The target was a DUF2442 domain-containing protein from Methylobacteriaceae.

Target sequence: MSIFDQYQTEREFDVEIEGIRYVGNVEVTYDIVPGEDVSGRPRPRFEFFPFGNVVVEWIDDDEGPGLLLDDDPTAVALLDVLDTPAERYEIEVQHRFPAEEGDA

Starting minibinder sequence: SLSEKLKKIVIKILKKALKKLSKRLVKATLRAVKLVIKRLPEEEKYKRQMAKIIRKILKKVGLSEKEIDEVVEIMNKLNMFDEFKELVLEEVNQ

Structure prediction before any mutation:
Amino acid sequence: MSIFDQYQTEREFDVEIEGIRYVGNVEVTYDIVPGEDVSGRPRPRFEFFPFGNVVVEWIDDDEGPGLLLDDDPTAVALLDVLDTPAERYEIEVQHRFPAEEGDA
Amino acid sequence: SLSEKLKKIVIKILKKALKKLSKRLVKATLRAVKLVIKRLPEEEKYKRQMAKIIRKILKKVGLSEKEIDEVVEIMNKLNMFDEFKELVLEEVNQ
């Protein structure tokens, strides 16, 4: 069984931008590829695609659920907050634990 | 009938548009449509939010504002928003 593949997951968000609360999820896609640490020991690397395809479940106003395309200014603002090195690392950690038992 | 003819034309336009979208965007569209149906039981709110999703999709694939207005008006008059969900589902299952 090989862990070197492409993976997709969804990340829920509940964030506030300029006083407006947005709740929804964003699609995350990443590859796991072979790699090495500085000592030459195997260390798989996670290579993320830009986050995209935002679905808003709820906005803190009257609009209700909807779809934001990647070129929507609100989607751009959400992705700037969501697609960060810290978020990518957190996804990597979640994959590794408990991913060691169930890697696809 | 004219009503049935218009429905077929709109369905063809919607199917063509959905085939132009990335697989990821079609899946996201389905999720949004399901949420609108689940959370907006009032017919006018449901129709308004479904129309917003459809307008975004049609604009993404290059239809003009006039074409989009015509499609959405027909869908509203003929109550076709449930059909859109089925078309998105069909495209996801490709």

All structures and outcomes were computed, and none was confirmed by experiment.

The first trial, V36I, gave a predicted binder about as effective as the starting sequence, which remained the working design. Val36, in the binder's second helix, rested against Pro65 in a target loop, and isoleucine did the same. The extra carbon apparently added little to this small nonpolar contact.

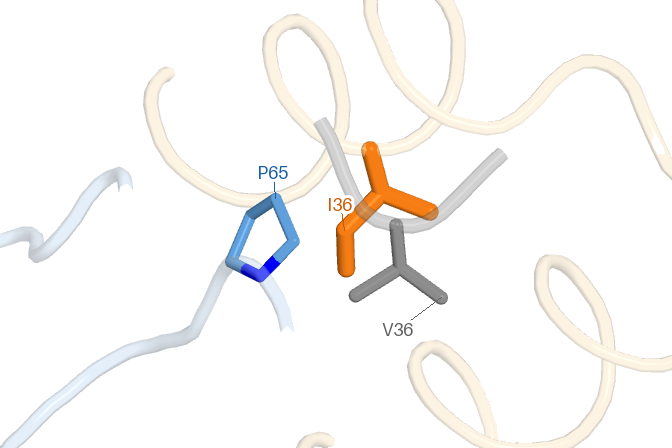
V36I beside target Pro65, with the old side chain in gray, the new one in orange and the target in blue. Dashes in these pictures mark polar contacts in a single prediction; the text follows the consensus of the predictions, so the two can differ.

Adding R24S was predicted to make little difference to binding, and it was not kept. In the second helix, Arg24 lay against target Glu27 and Thr29 and hydrogen-bonded to the latter. The much shorter serine bonded to target Asn53 instead, which may have offset the lost contacts.

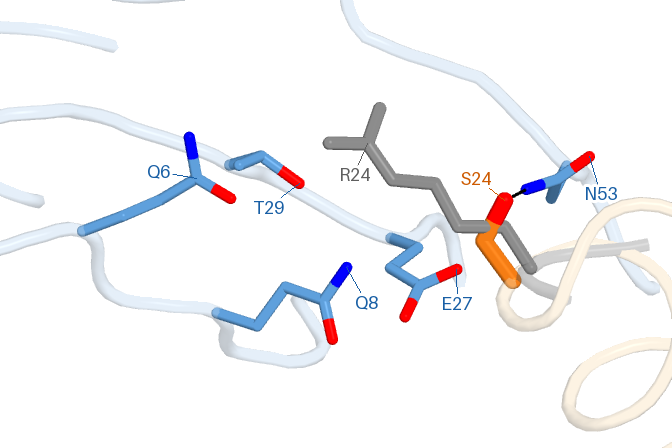
R24S with target Gln6, Gln8, Glu27, Thr29 and Asn53.

For the A28F variant, binding was expected to be weaker than that of the working design. Ala28, one turn further along the helix, sat against target Asn53. With phenylalanine, the binder could not be placed reliably on the target, suggesting too little room for a ring.

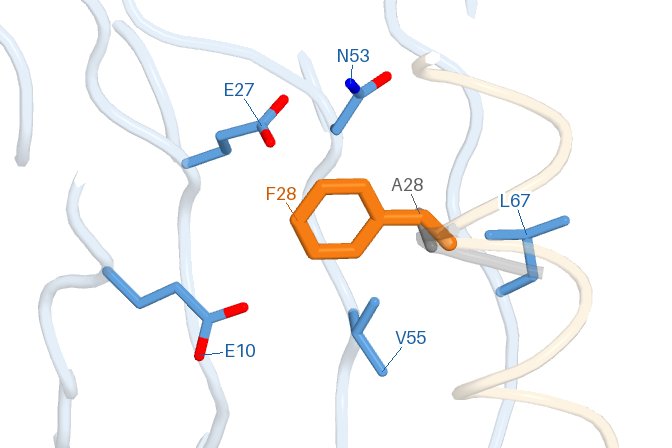
A28F with target Glu10, Glu27, Asn53, Val55 and Leu67.

Carrying L35W, the binder was predicted to attach less firmly. Leu35 of the second helix touched target Glu57 and Pro65, whereas the tryptophan variant had no well-defined binding arrangement. The large, rigid indole may have been hard to accommodate between the target's strand and loop.

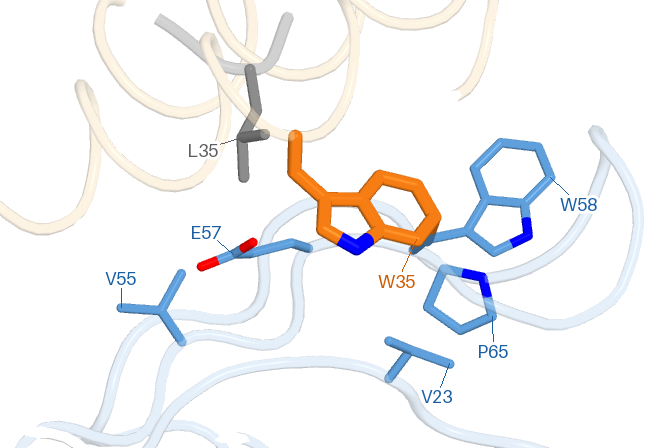
L35W with target Val23, Val55, Glu57, Trp58 and Pro65.

As a variant of the working design, A32D was a weaker predicted binder. Ala32 of the second helix faced target Val55 and Leu67, and the substitution left the binder's placement uncertain. Burying a carboxylate against these hydrophobic residues, on an already acidic target, was probably costly.

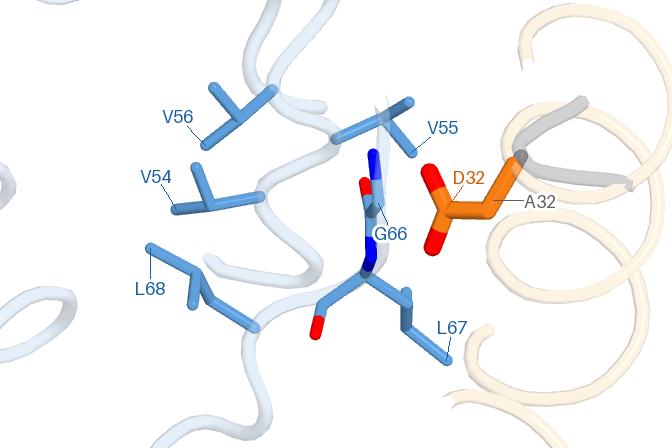
A32D laid onto the working design's pose, near target Val55, Gly66 and Leu67.

Introducing K56F was expected to weaken binding. Lys56, in the binder's third helix, hydrogen-bonded to the backbone of target Leu67 and leaned on target Leu69. No dependable pose emerged for the variant, perhaps because phenylalanine offered nonpolar surface but no side-chain hydrogen-bond donor.

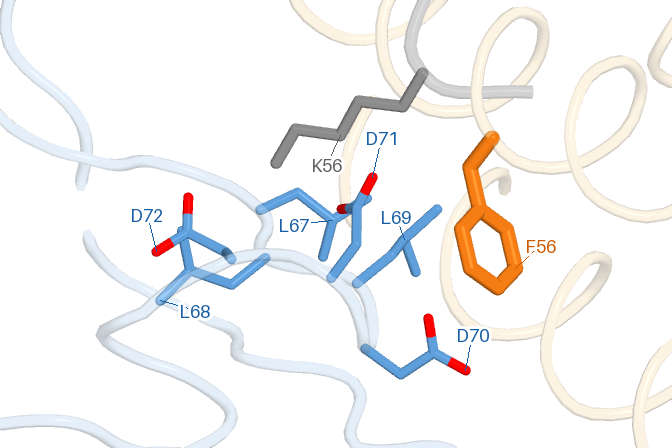
K56F with the target loop from Leu67 to Asp72.

For P41G, predicted binding was on par with that of the working design, and proline was retained. Neither residue made a persistent target contact from this binder loop, consistent with the added flexibility of glycine mattering little to the interface.

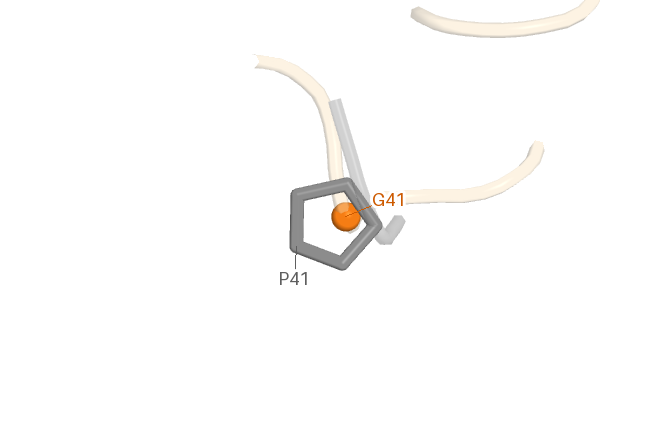
P41G, with no target residue close enough to be drawn.

With A32F, the binder was expected to hold the target less firmly. The contacts of Ala32 with target Val55 and Leu67 gave way to an uncertain pose. Phenylalanine matched the nonpolar character of these neighbors, so its bulk was the likelier difficulty.

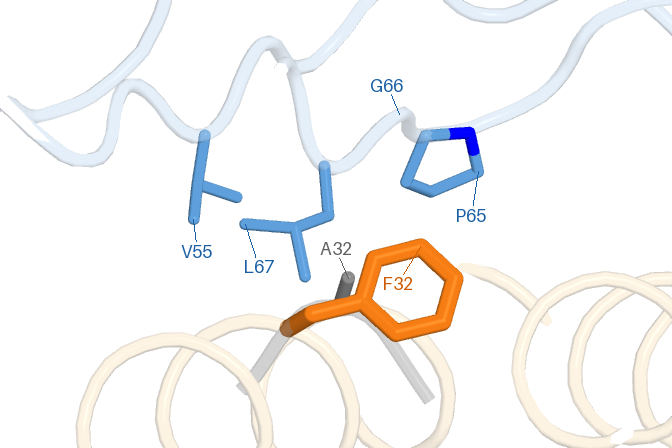
A32F with target Val55, Pro65, Gly66 and Leu67.

The A28W variant was modelled as a weaker binder than the working design. Alanine had fitted against target Asn53, but tryptophan, like phenylalanine before it, yielded no trustworthy arrangement of the complex. Together, the two trials suggested that the helix approached the target too closely here for an aromatic side chain.

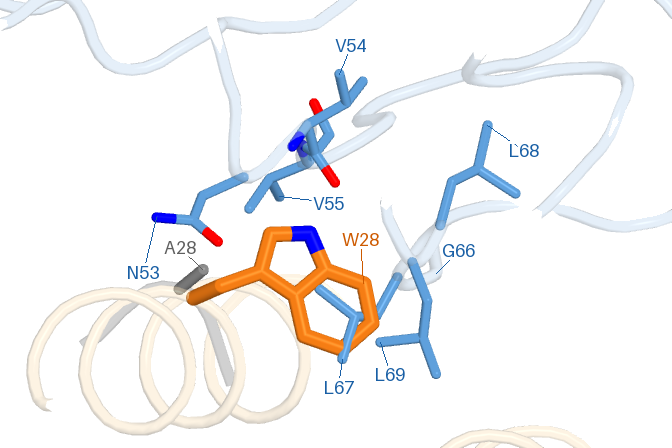
A28W laid onto the working design's pose, near target Asn53, Val55, Leu67 and Leu69.

Adding K52H was predicted to loosen binding. Lys52 of the third helix formed a salt bridge with target Glu63, and with histidine the binder's position became doubtful. Being shorter and mostly uncharged at neutral pH, histidine was probably a poor partner for the carboxylate.

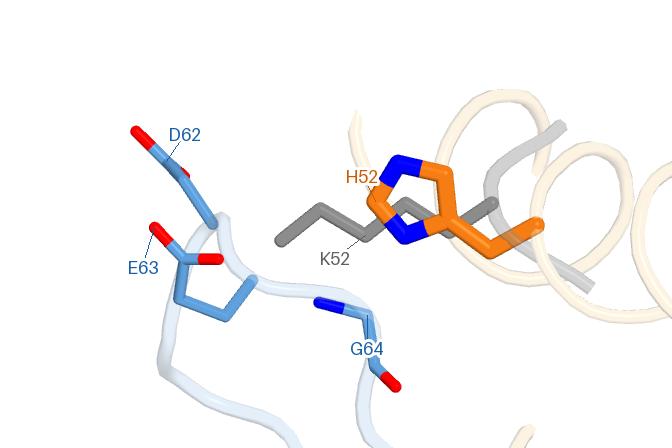
K52H with target Asp62, Glu63 and Gly64.

For the A32V variant, binding was expected to be stronger, and it became the working design. Whereas alanine had contacted target Val55 and Leu67, valine met target Glu57 and Gly66 in a shifted pose. Binder Arg31 lost its contacts with target Glu10 and Val55. Binder Arg24 took over both the packing and the salt bridge at Glu10 and gained a hydrogen bond to the backbone of target Asn25. Valine, uncharged unlike aspartate and far smaller than phenylalanine, may have added just enough bulk to seat the helix differently, so the benefit was not necessarily local.

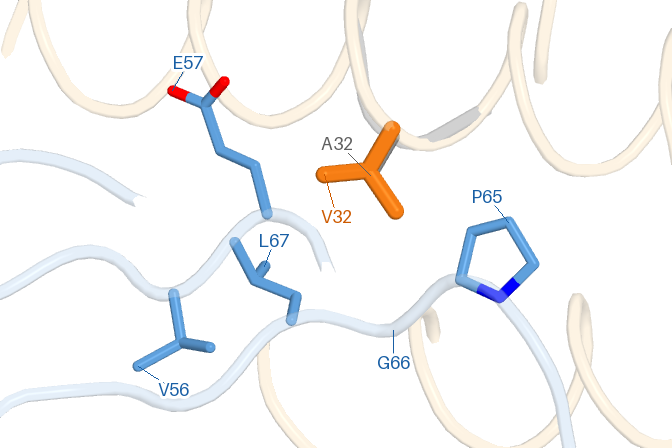
A32V with the previous binder laid onto the new pose, near target Glu57, Pro65, Gly66 and Leu67.

Carrying K56Y, the new working design was predicted to attach less firmly. In the shifted pose, binder Lys56 touched target Leu67, hydrogen-bonded to its backbone and formed a salt bridge with target Asp72. The tyrosine variant could not be positioned with confidence. As with phenylalanine, a ring seemed unable to replace a flexible, positively charged side chain, even when it bore a hydroxyl group.

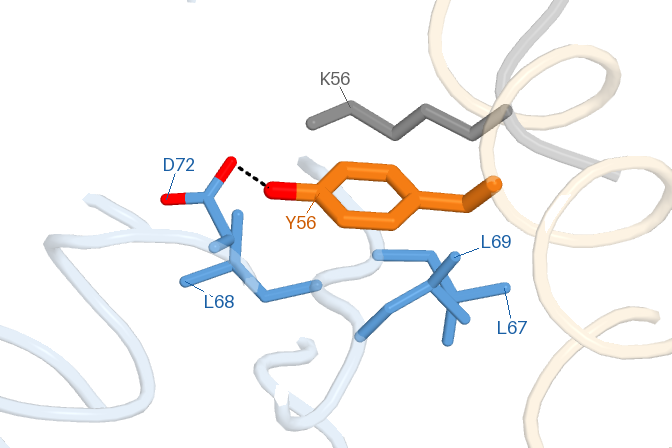
K56Y with target Leu67, Leu68, Leu69 and Asp72.

As a variant of the working design, V36L was a weaker predicted binder. Both valine and leucine lay against target Pro65, so the contacts did not explain the result. A preference for β-branching would fit the earlier tolerance of isoleucine, although that trial preceded the shift in pose.

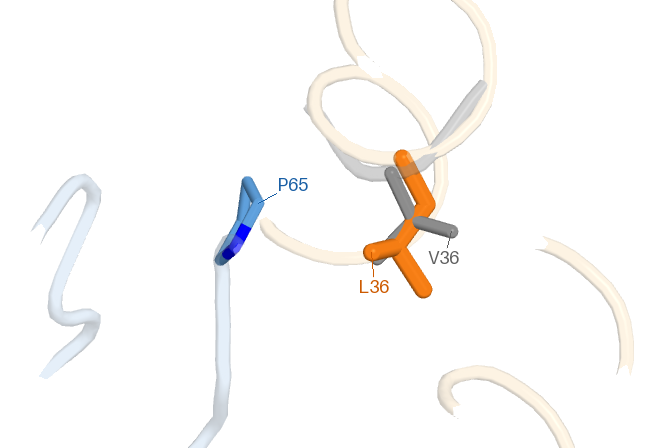
V36L with the previous binder laid onto the variant's pose, beside target Pro65.

Adding L25I was predicted to tighten binding, and the substitution was carried forward with A32V. Leu25 of the second helix touched target Val55 and Leu69, while isoleucine kept only Leu69. Elsewhere, binder Lys52 switched its salt bridge from target Glu63 to Asp62. The reduced local contact did not account for the gain, which might have reflected a subtle adjustment across the interface.

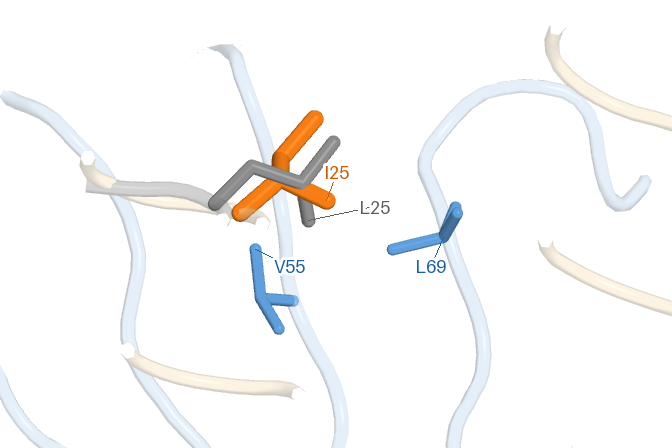
L25I with target Val55 and Leu69.

For R31N, binding was expected to be weaker than that of the working design. Arg31 of the second helix by then formed a salt bridge with target Glu57, which the shorter, neutral asparagine only grazed. Binder Lys52 also returned from target Asp62 to Glu63. Loss of charge and reach at position 31 was the simplest explanation.

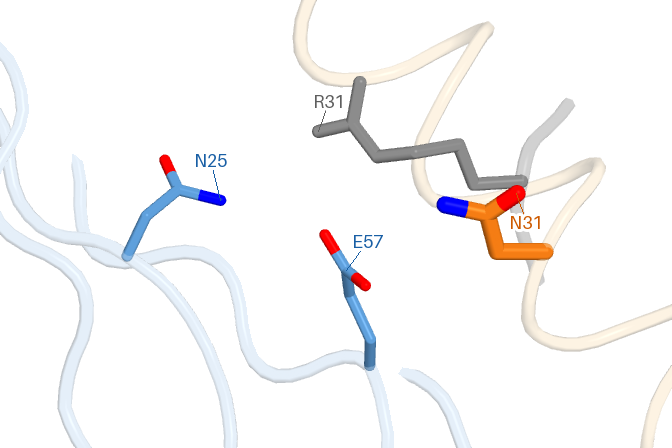
R31N with target Asn25 and Glu57.

With L35N, the binder was predicted to attach more firmly, and the substitution joined the working design. Asparagine preserved leucine's contact with target Pro65. In the third helix, binder Lys45 gained a salt bridge with target Glu63, and binder Gln49 gained a hydrogen bond to the backbone of target Asp62. A compact polar residue, in contrast to the tryptophan tried earlier, may have let this acidic loop settle more favorably against the binder.

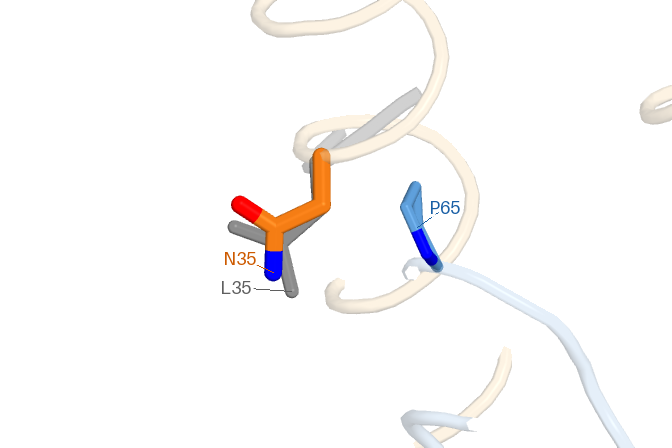
L35N beside target Pro65.

The R48F variant was modelled as a far weaker binder than the working design. Arg48 of the third helix formed a salt bridge with target Glu63, whereas phenylalanine made no lasting target contact. Binder Leu40 and Lys45 also lost their hold on Glu63, including the Lys45 salt bridge. New contacts, from binder Arg39 to target Pro65 and from binder Lys52 to Glu63, evidently did not compensate. Arg48 thus appeared to support a whole cluster of interactions around one glutamate.

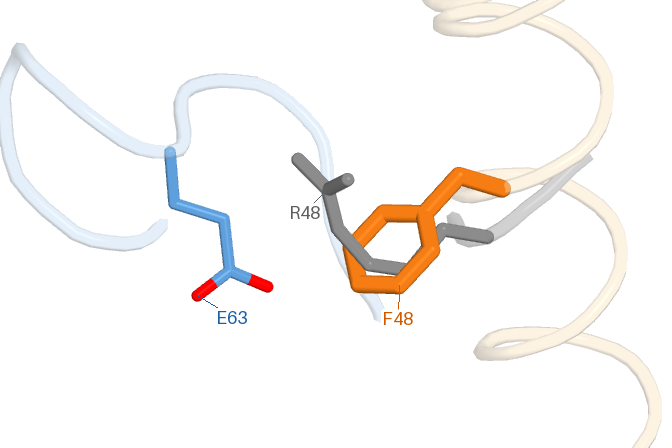
R48F beside target Glu63.

The best design overall was L25I+A32V+L35N, which had a confidently modelled interface and was predicted to bind far better than the starting design.

Final sequence: SLSEKLKKIVIKILKKALKKLSKRIVKATLRVVKNVIKRLPEEEKYKRQMAKIIRKILKKVGLSEKEIDEVVEIMNKLNMFDEFKELVLEEVNQ

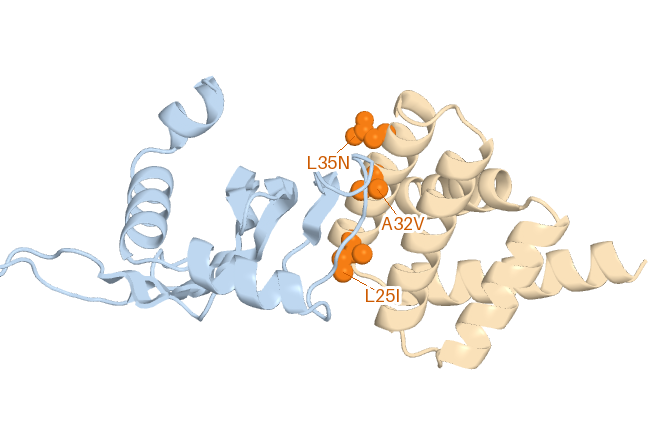
The final complex, with the target in pale blue, the binder in pale orange and the substituted side chains as orange spheres.

Taken together, the predictions favored a binder that met this acidic target with long, positively charged side chains from two helices. In the final design, binder Arg24 paired with target Glu10, Arg31 with Glu57, Lys45 and Arg48 with Glu63, Lys52 with Asp62, Lys56 with Asp72, and Lys60 with Asp70. Replacing binder residue 31, 52, 56 or especially 48 weakened predicted binding. Serine was tolerated at position 24, but was tried only before Arg24 had acquired its salt bridge.

Between these charges, the predictions favored compact side chains on the binder: isoleucine at 25 against target Leu69, alanine at 28 and valine at 32 against target Glu57, and asparagine at 35 and valine at 36 against target Pro65. Binder Ile53 and Ile57 covered target Leu67 but were never varied. The substitutions to avoid were aromatic residues at 28, 32 and 35, aspartate at 32, leucine at 36, and neutral replacements for the salt-bridging lysines and arginines.